The target was the TRAM domain of the ribosomal protein uS12 methylthiotransferase RimO from Chlorobium phaeobacteroides: QLFEGKELTVLIDQIEGDIAIARTEYDAPEVDNECYLTTGSLRVGTGEFCTAHISESSAYELHGTITA

The starting design was a 93-residue minibinder: SIEMEEYKRNKVILKSYIKRAESYKKSIKLNDLALSLYNELQAKLKVSQQLLKEVDASDDPAKLIVEFNKSMKSTKKVMMKFRRAIAAIKRAQ

Structure prediction before any mutation:
Amino acid sequence: QLFEGKELTVLIDQIEGDIAIARTEYDAPEVDNECYLTTGSLRVGTGEFCTAHISESSAYELHGTITA
Amino acid sequence: SIEMEEYKRNKVILKSYIKRAESYKKSIKLNDLALSLYNELQAKLKVSQQLLKEVDASDDPAKLIVEFNKSMKSTKKVMMKFRRAIAAIKRAQ
Repeated sequence: QLFEGKELTVLIDQIEGDIAIARTEYDAPEVDNECYLTTGSLRVGTGEFCTAHISESSAYELHGTITA
Repeated sequence: SIEMEEYKRNKVILKSYIKRAESYKKSIKLNDLALSLYNELQAKLKVSQQLLKEVDASDDPAKLIVEFNKSMKSTKKVMMKFRRAIAAIKRAQ
């Protein structure tokens, strides 16, 4: 909702197959947002900042695709 | 397929939910509402985990994948309620 259709900078916490688990730069300490992002053909690593396109947004979860 | 892409995401989400639920249970004193939601979430996680095992064991898993994805929709709803209850507890601290 709030982030649908937007690109966000995310920090990769974990990679599992072609799905990255990340957090946004907008996380508040009391709200644990998690991003579940398809990596596609991009090689990404834990601890890296990436750009993600958000296709689905809820109060506590974001879904999308890493774009850069 | 759409179902296969959803399945791949839901496997990762399920694993993440199990870890996060355990982390909250260990690190936060749950009030009555949060404990009730935790127990409901554990029941939903068990159903989704069992379906995932059945998918992994099946020679023809197409229908089981649909059932697993459906179970994850239900599990996600309870997880969102649980996380809302957790956020409320954190704000009161």

The site spanned several target strands and neighboring loops. The strands presented hydrophobic I19 and I21, aromatic Y36 and acidic E16, E34 and E61, while the loops supplied E30, V31, D32 and Y60. Helix 1 of the binder lay mainly against the strands, and helix 3 mainly against the loops.

All structures and shifts in binding were computed from modelled complexes, and none was measured. Each step made one or more swaps in the parent sequence, meaning the best design up to that point, and was compared with it.

## Step 1: position 83

Swapping R to L at position 83, in helix 3, lowered predicted affinity. The arginine had hydrogen-bonded to the backbone of target D32 and Y60 and rested against Y60. A leucine side chain cannot donate such bonds, which may have contributed, though the variant could not be placed reliably on the target. R83 stayed.

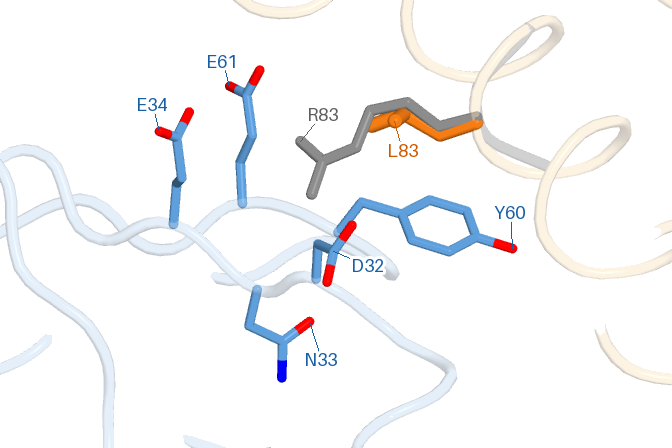
R to L at position 83, overlaid on the parent's pose, with the old side chain gray, the new one orange and target residues, including D32 and Y60, blue. Throughout, dashed lines are the polar contacts of just the one model drawn; some don't hold up in repeat predictions, and the text doesn't count them.

## Step 2: positions 8 and 17

Predicted binding was weaker with K to H at position 8 and Y to N at position 17, both in helix 1. Binder K8 had only grazed target D18 and I19, whereas Y17 had leaned on target E61 and hydrogen-bonded to it. Losing the tyrosine seemed the likelier cause, but the swaps came together and the resulting pose was uncertain. Neither was kept.

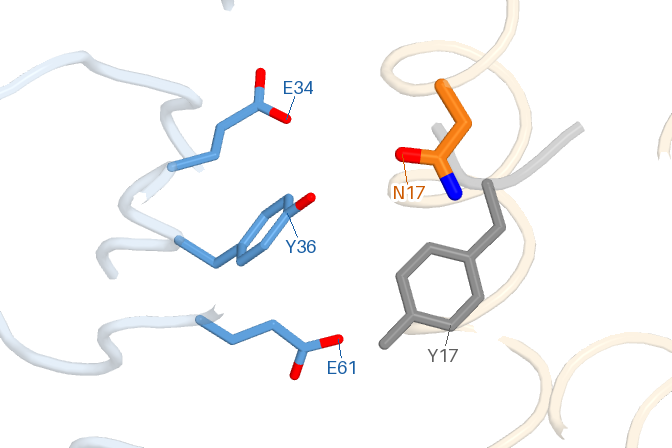
Y to N at position 17, shown with target E34, Y36 and E61.

## Step 3: position 16

S to I at position 16 was computed to be unfavorable and was dropped. This helix 1 serine had touched target Y36 and hydrogen-bonded to E34 and Y36. No dependable pose emerged for the variant, but a branched, wholly nonpolar side chain plausibly made a poor neighbor for the E34 carboxylate.

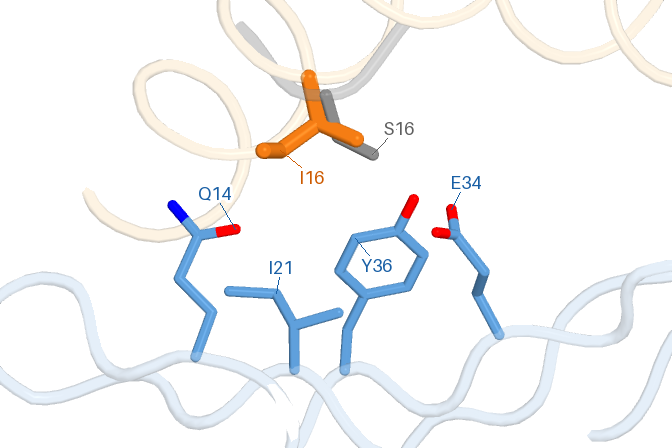
S to I at position 16, among target Q14, I21, E34 and Y36.

## Step 4: position 20

With R to K at position 20, in helix 1, predicted affinity was about the same. Lysine preserved the packing and salt bridge with target E34 but gave up the bridge to D32. Elsewhere, binder R9 gained contacts with target Y36, T38 and H63, while binder K90 lost its bridge to D32. Gains and losses may have balanced, and the parent sequence was unchanged.

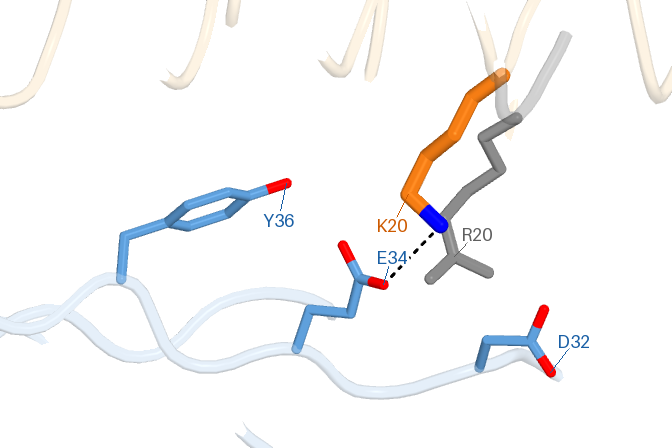
R to K at position 20, beside target D32, E34 and Y36.

## Step 5: position 83

Predicted affinity fell after R to A at position 83. Alanine offered neither the arginine's hydrogen bonds to the backbone of target D32 and Y60 nor its reach across Y60. The pose was unresolved, so this explanation remained an inference. The swap was discarded.

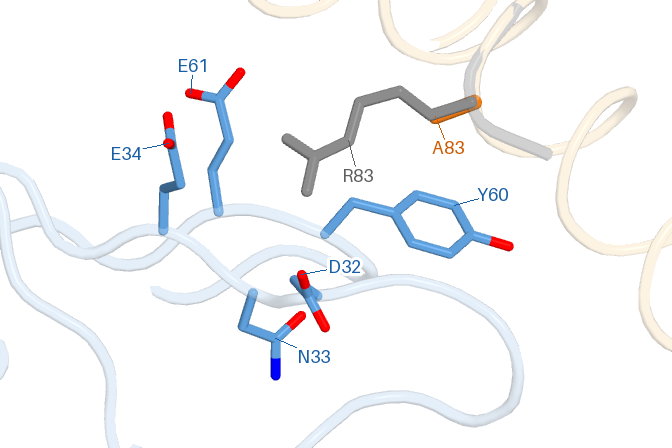
R to A at position 83, near target D32, Y60 and E61.

## Step 6: position 15

K to S at position 15, in helix 1, left predicted binding essentially unchanged. The lysine had lain against target E16 in a salt bridge, and serine made no lasting contact with the target. That bridge therefore looked dispensable in this parent sequence, although K15 was retained.

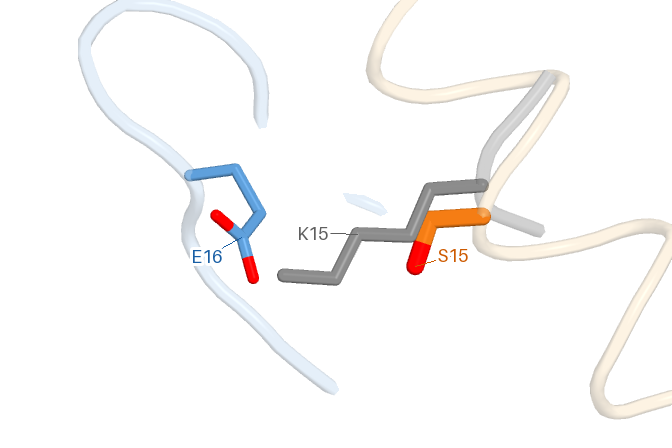
K to S at position 15, opposite target E16.

## Step 7: position 83

R to K at position 83 was computed to be roughly neutral and was not adopted. Lysine reproduced the hydrogen bonds to the backbone of target D32 and Y60 and the packing against Y60, suggesting that another long donor could stand in for arginine. Other contacts shifted without net benefit: binder Y24 and K90, for example, lost polar links to target D32, while binder R9 gained one to target T38.

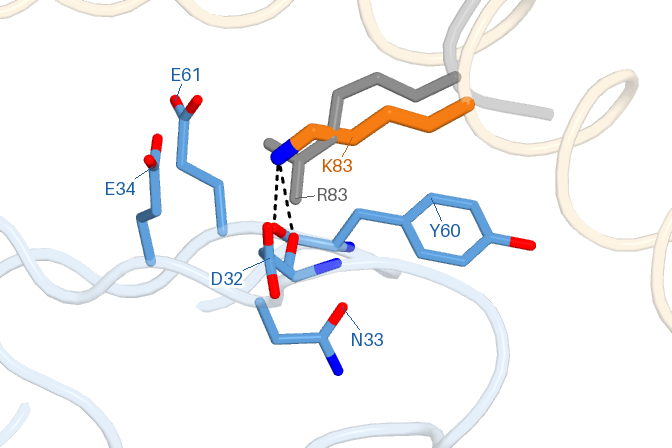
R to K at position 83, with target D32, E34 and Y60.

## Step 8: position 84

Predicted affinity was lower with R to L at position 84, so the parent sequence stood. The helix 3 arginine had lain against target Y60, and the leucine variant had no trustworthy pose. A flat, polar guanidinium group may have suited the tyrosine ring better than a branched hydrocarbon did.

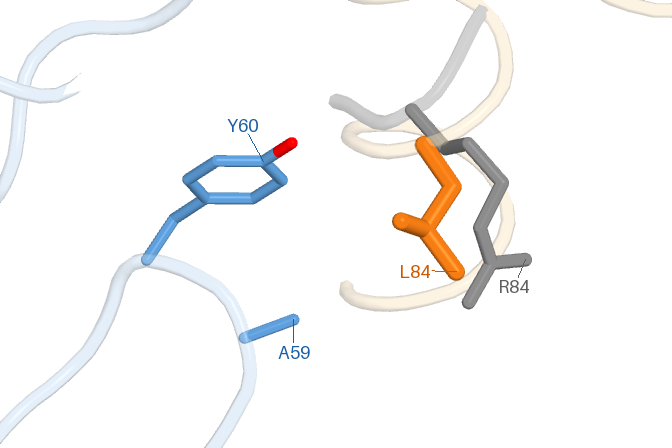
R to L at position 84, next to target A59 and Y60.

## Step 9: position 17

Swapping Y to H at position 17 weakened predicted binding. Histidine is aromatic and can form hydrogen bonds, but it may have been too short to meet target E61 as tyrosine had. The same reasoning fitted asparagine in step 2, although neither variant could be positioned with confidence. Y17 remained.

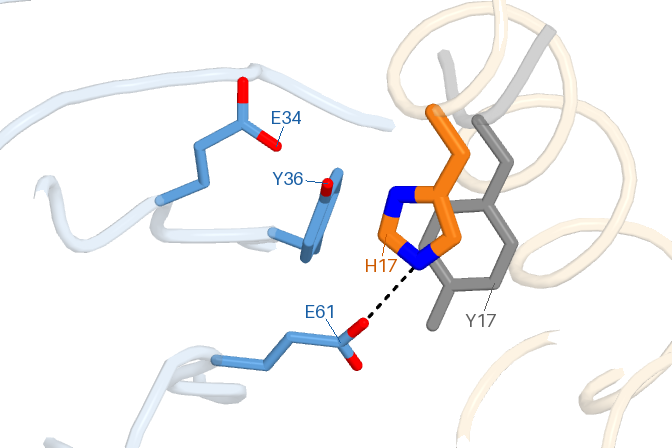
Y to H at position 17, alongside target E34, Y36 and E61.

## Step 10: positions 16 and 83

With S to R at position 16 and R to M at position 83, predicted affinity rose sharply, and this variant became the parent sequence. In place of serine's hydrogen bonds, binder R16 stretched across target I21 and Y36 and formed a salt bridge with E34. Its hydrocarbon stem and charged tip seemed well matched to that mixed surface. Binder M83 gave up the arginine's backbone hydrogen bonds but settled against target V31 and Y60, perhaps helped by being longer and more flexible than leucine.

Binder R9 also gained hydrogen bonds to target T38 and the Y36 backbone, while target D32 lost its salt bridges with binder R20 and K90 and its hydrogen bond with Y24. Neither swap was tested alone, so the gain belonged to the pair.

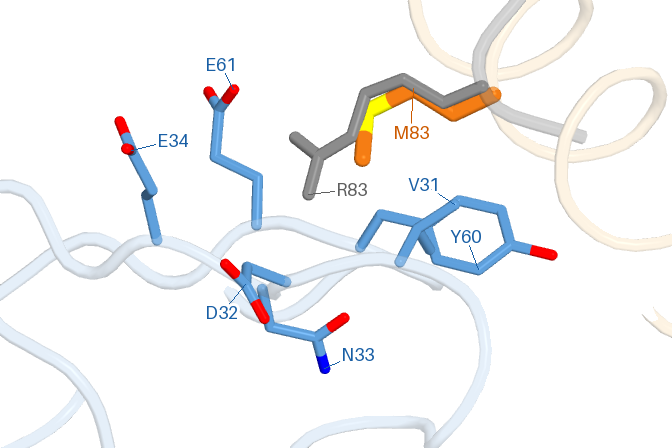
R to M at position 83, with target V31, D32 and Y60.

## Step 11: position 84

R to H at position 84 made little difference to predicted affinity and was not carried forward. Histidine stayed against target Y60 and added a hydrogen bond to it, while binder Y24 lost touch with target V31. Taken with the leucine result, this suggested that a flat, polar group mattered more here than a full positive charge.

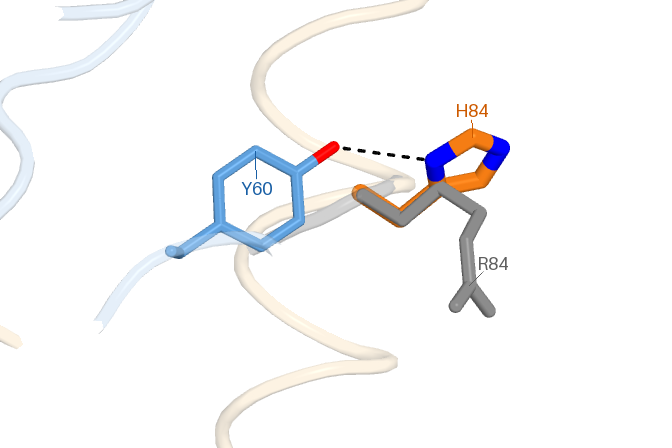
R to H at position 84, beside target Y60.

## Step 12: position 20

On the current parent sequence, R to K at position 20 made predicted binding stronger and was kept. Lysine retained the hydrogen bond to the target D32 backbone and the packing and salt bridge with E34. It also nestled against D32, to which binder Y24 regained a hydrogen bond. The same swap had been neutral in step 4, so the slimmer side chain apparently paid off only with R16 and M83 in place.

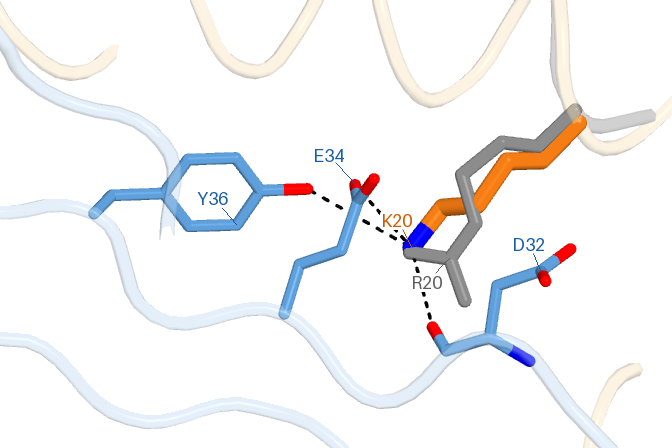
R to K at position 20, among target D32, E34 and Y36.

## Step 13: position 87

A to H at position 87, in helix 3, was computed to be strongly unfavorable and was rejected. Alanine had scarcely reached target E30, V31 and Y60. Histidine pressed against V31 and Y60, and binder V12 picked up target Y36, but binder K20 lost its packing with target D32 and E34, as did Y24 with V31. The bulky ring may have pushed neighboring parts of the interface apart.

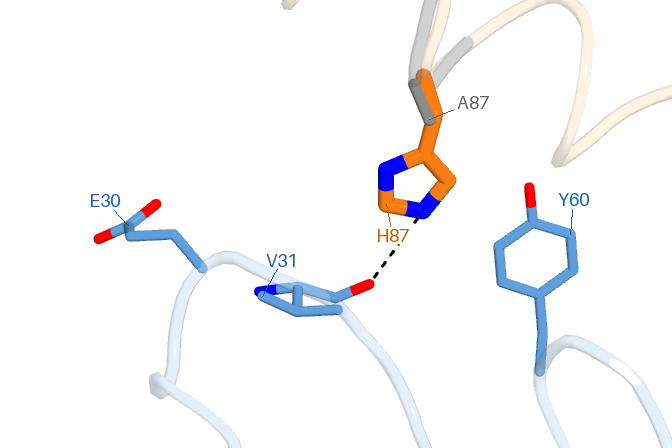
A to H at position 87, near target E30, V31 and Y60.

## Step 14: position 9

Predicted affinity fell steeply with R to H at position 9. From helix 1, the arginine had hydrogen-bonded to target T38 and the backbone of Y36 and G64, while lying against Y36 and H63. Histidine probably lacked the length and the donors to span that network, though its own pose was uncertain. R9 stayed.

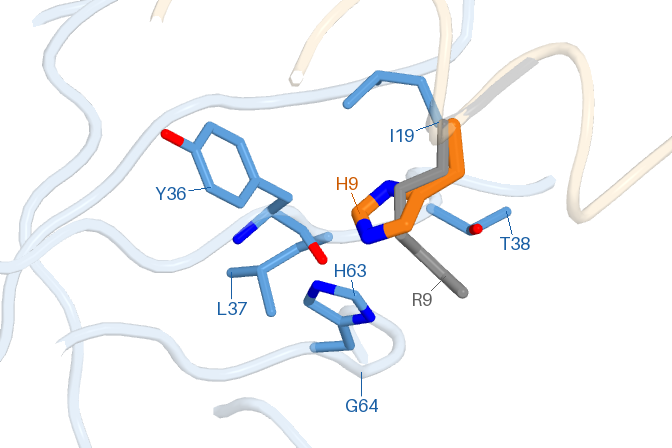
R to H at position 9, overlaid on the parent's pose, with target Y36, T38, H63 and G64.

## Step 15: position 90

After K to R at position 90, in helix 3, predicted affinity held about level. Both side chains rested on target E30 and hydrogen-bonded to its backbone, and binder Y24 gained contact with target D32. Either long, basic residue seemed to serve at this acidic loop, and the parent sequence kept lysine.

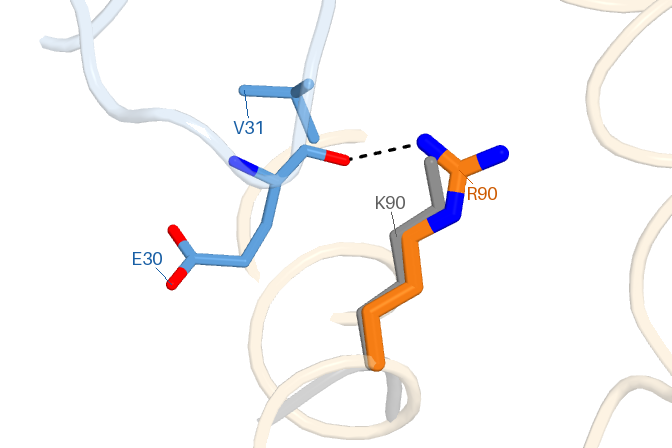
K to R at position 90, next to target E30 and V31.

## Step 16: position 15

Predicted binding was much weaker with K to V at position 15, and the swap was dropped. Valine lost the salt bridge to target E16 without finding another partner, and binder K20 stopped packing against target E34. Serine had shed that bridge harmlessly in an earlier parent sequence, so the contacts did not fully explain the drop. Valine's branched shape, which suits helices poorly, may have disturbed helix 1.

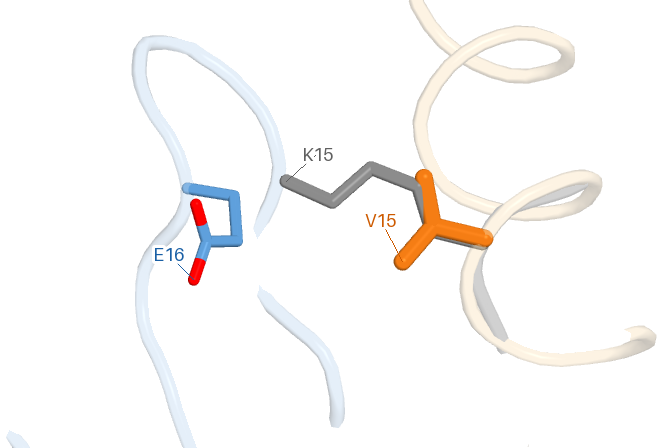
K to V at position 15, opposite target E16.

## Step 17: position 87

A to V at position 87 gave higher predicted affinity and entered the parent sequence. Valine fitted against target E30, V31 and Y60, which alanine had only brushed, and no contacts were lost elsewhere. It appeared large enough to fill the gap without the crowding inferred for histidine.

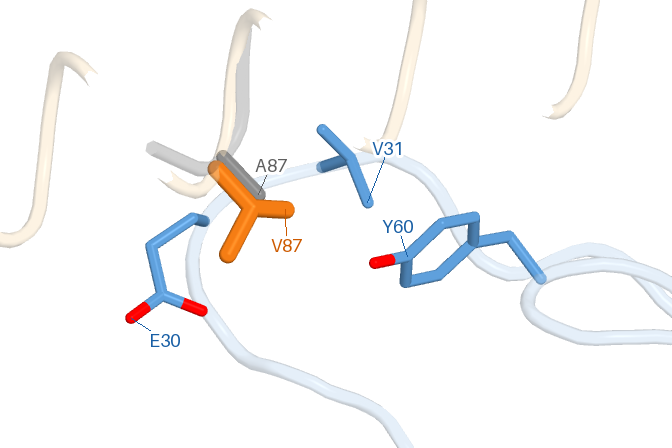
A to V at position 87, among target E30, V31 and Y60.

## Step 18: position 90

K to E at position 90 was computed to be unfavorable, so K90 remained. Glutamate still touched target E30 but could not donate the hydrogen bond to its backbone that lysine and arginine had made. Its negative charge was probably also repelled by the acidic loop.

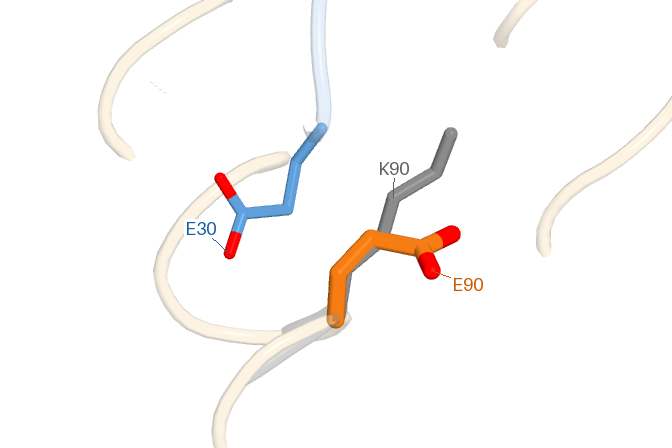
K to E at position 90, beside target E30.

## The final design

The best design overall came from step 17: SIEMEEYKRNKVILKRYIKKAESYKKSIKLNDLALSLYNELQAKLKVSQQLLKEVDASDDPAKLIVEFNKSMKSTKKVMMKFMRAIVAIKRAQ

It carried S to R at position 16, R to K at position 20, R to M at position 83 and A to V at position 87. Its predicted binding was far stronger than that of the starting design, and its interface was modelled with confidence.

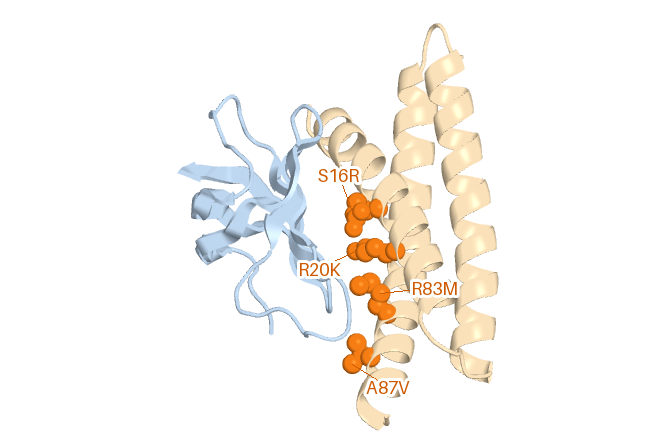
The whole final complex, with the target pale blue, the binder pale orange and the side chains that differ from the start as orange spheres.

## What the predictions favored

Along the target strands, the predictions favored long side chains that combined packing with polar bonds. Binder R9 reached target Y36, T38, H63 and G64, R16 and K20 paired with target E34, and Y17 met target E61. Between them, binder V12 and I13 covered target I19, I21 and Y36, although neither was varied.

At the loops, the preference was for closely fitted nonpolar side chains on target V31 and Y60, namely binder V87 and M83, the latter assessed only together with R16. Binder position 84 did best with a flat, polar group against target Y60, and position 90 with lysine or arginine beside target E30.

The predictions argued against shortening binder R9 or Y17, and against valine at position 15, isoleucine at 16, leucine or alanine at 83, leucine at 84, a bulky ring at 87 and a negative charge at 90.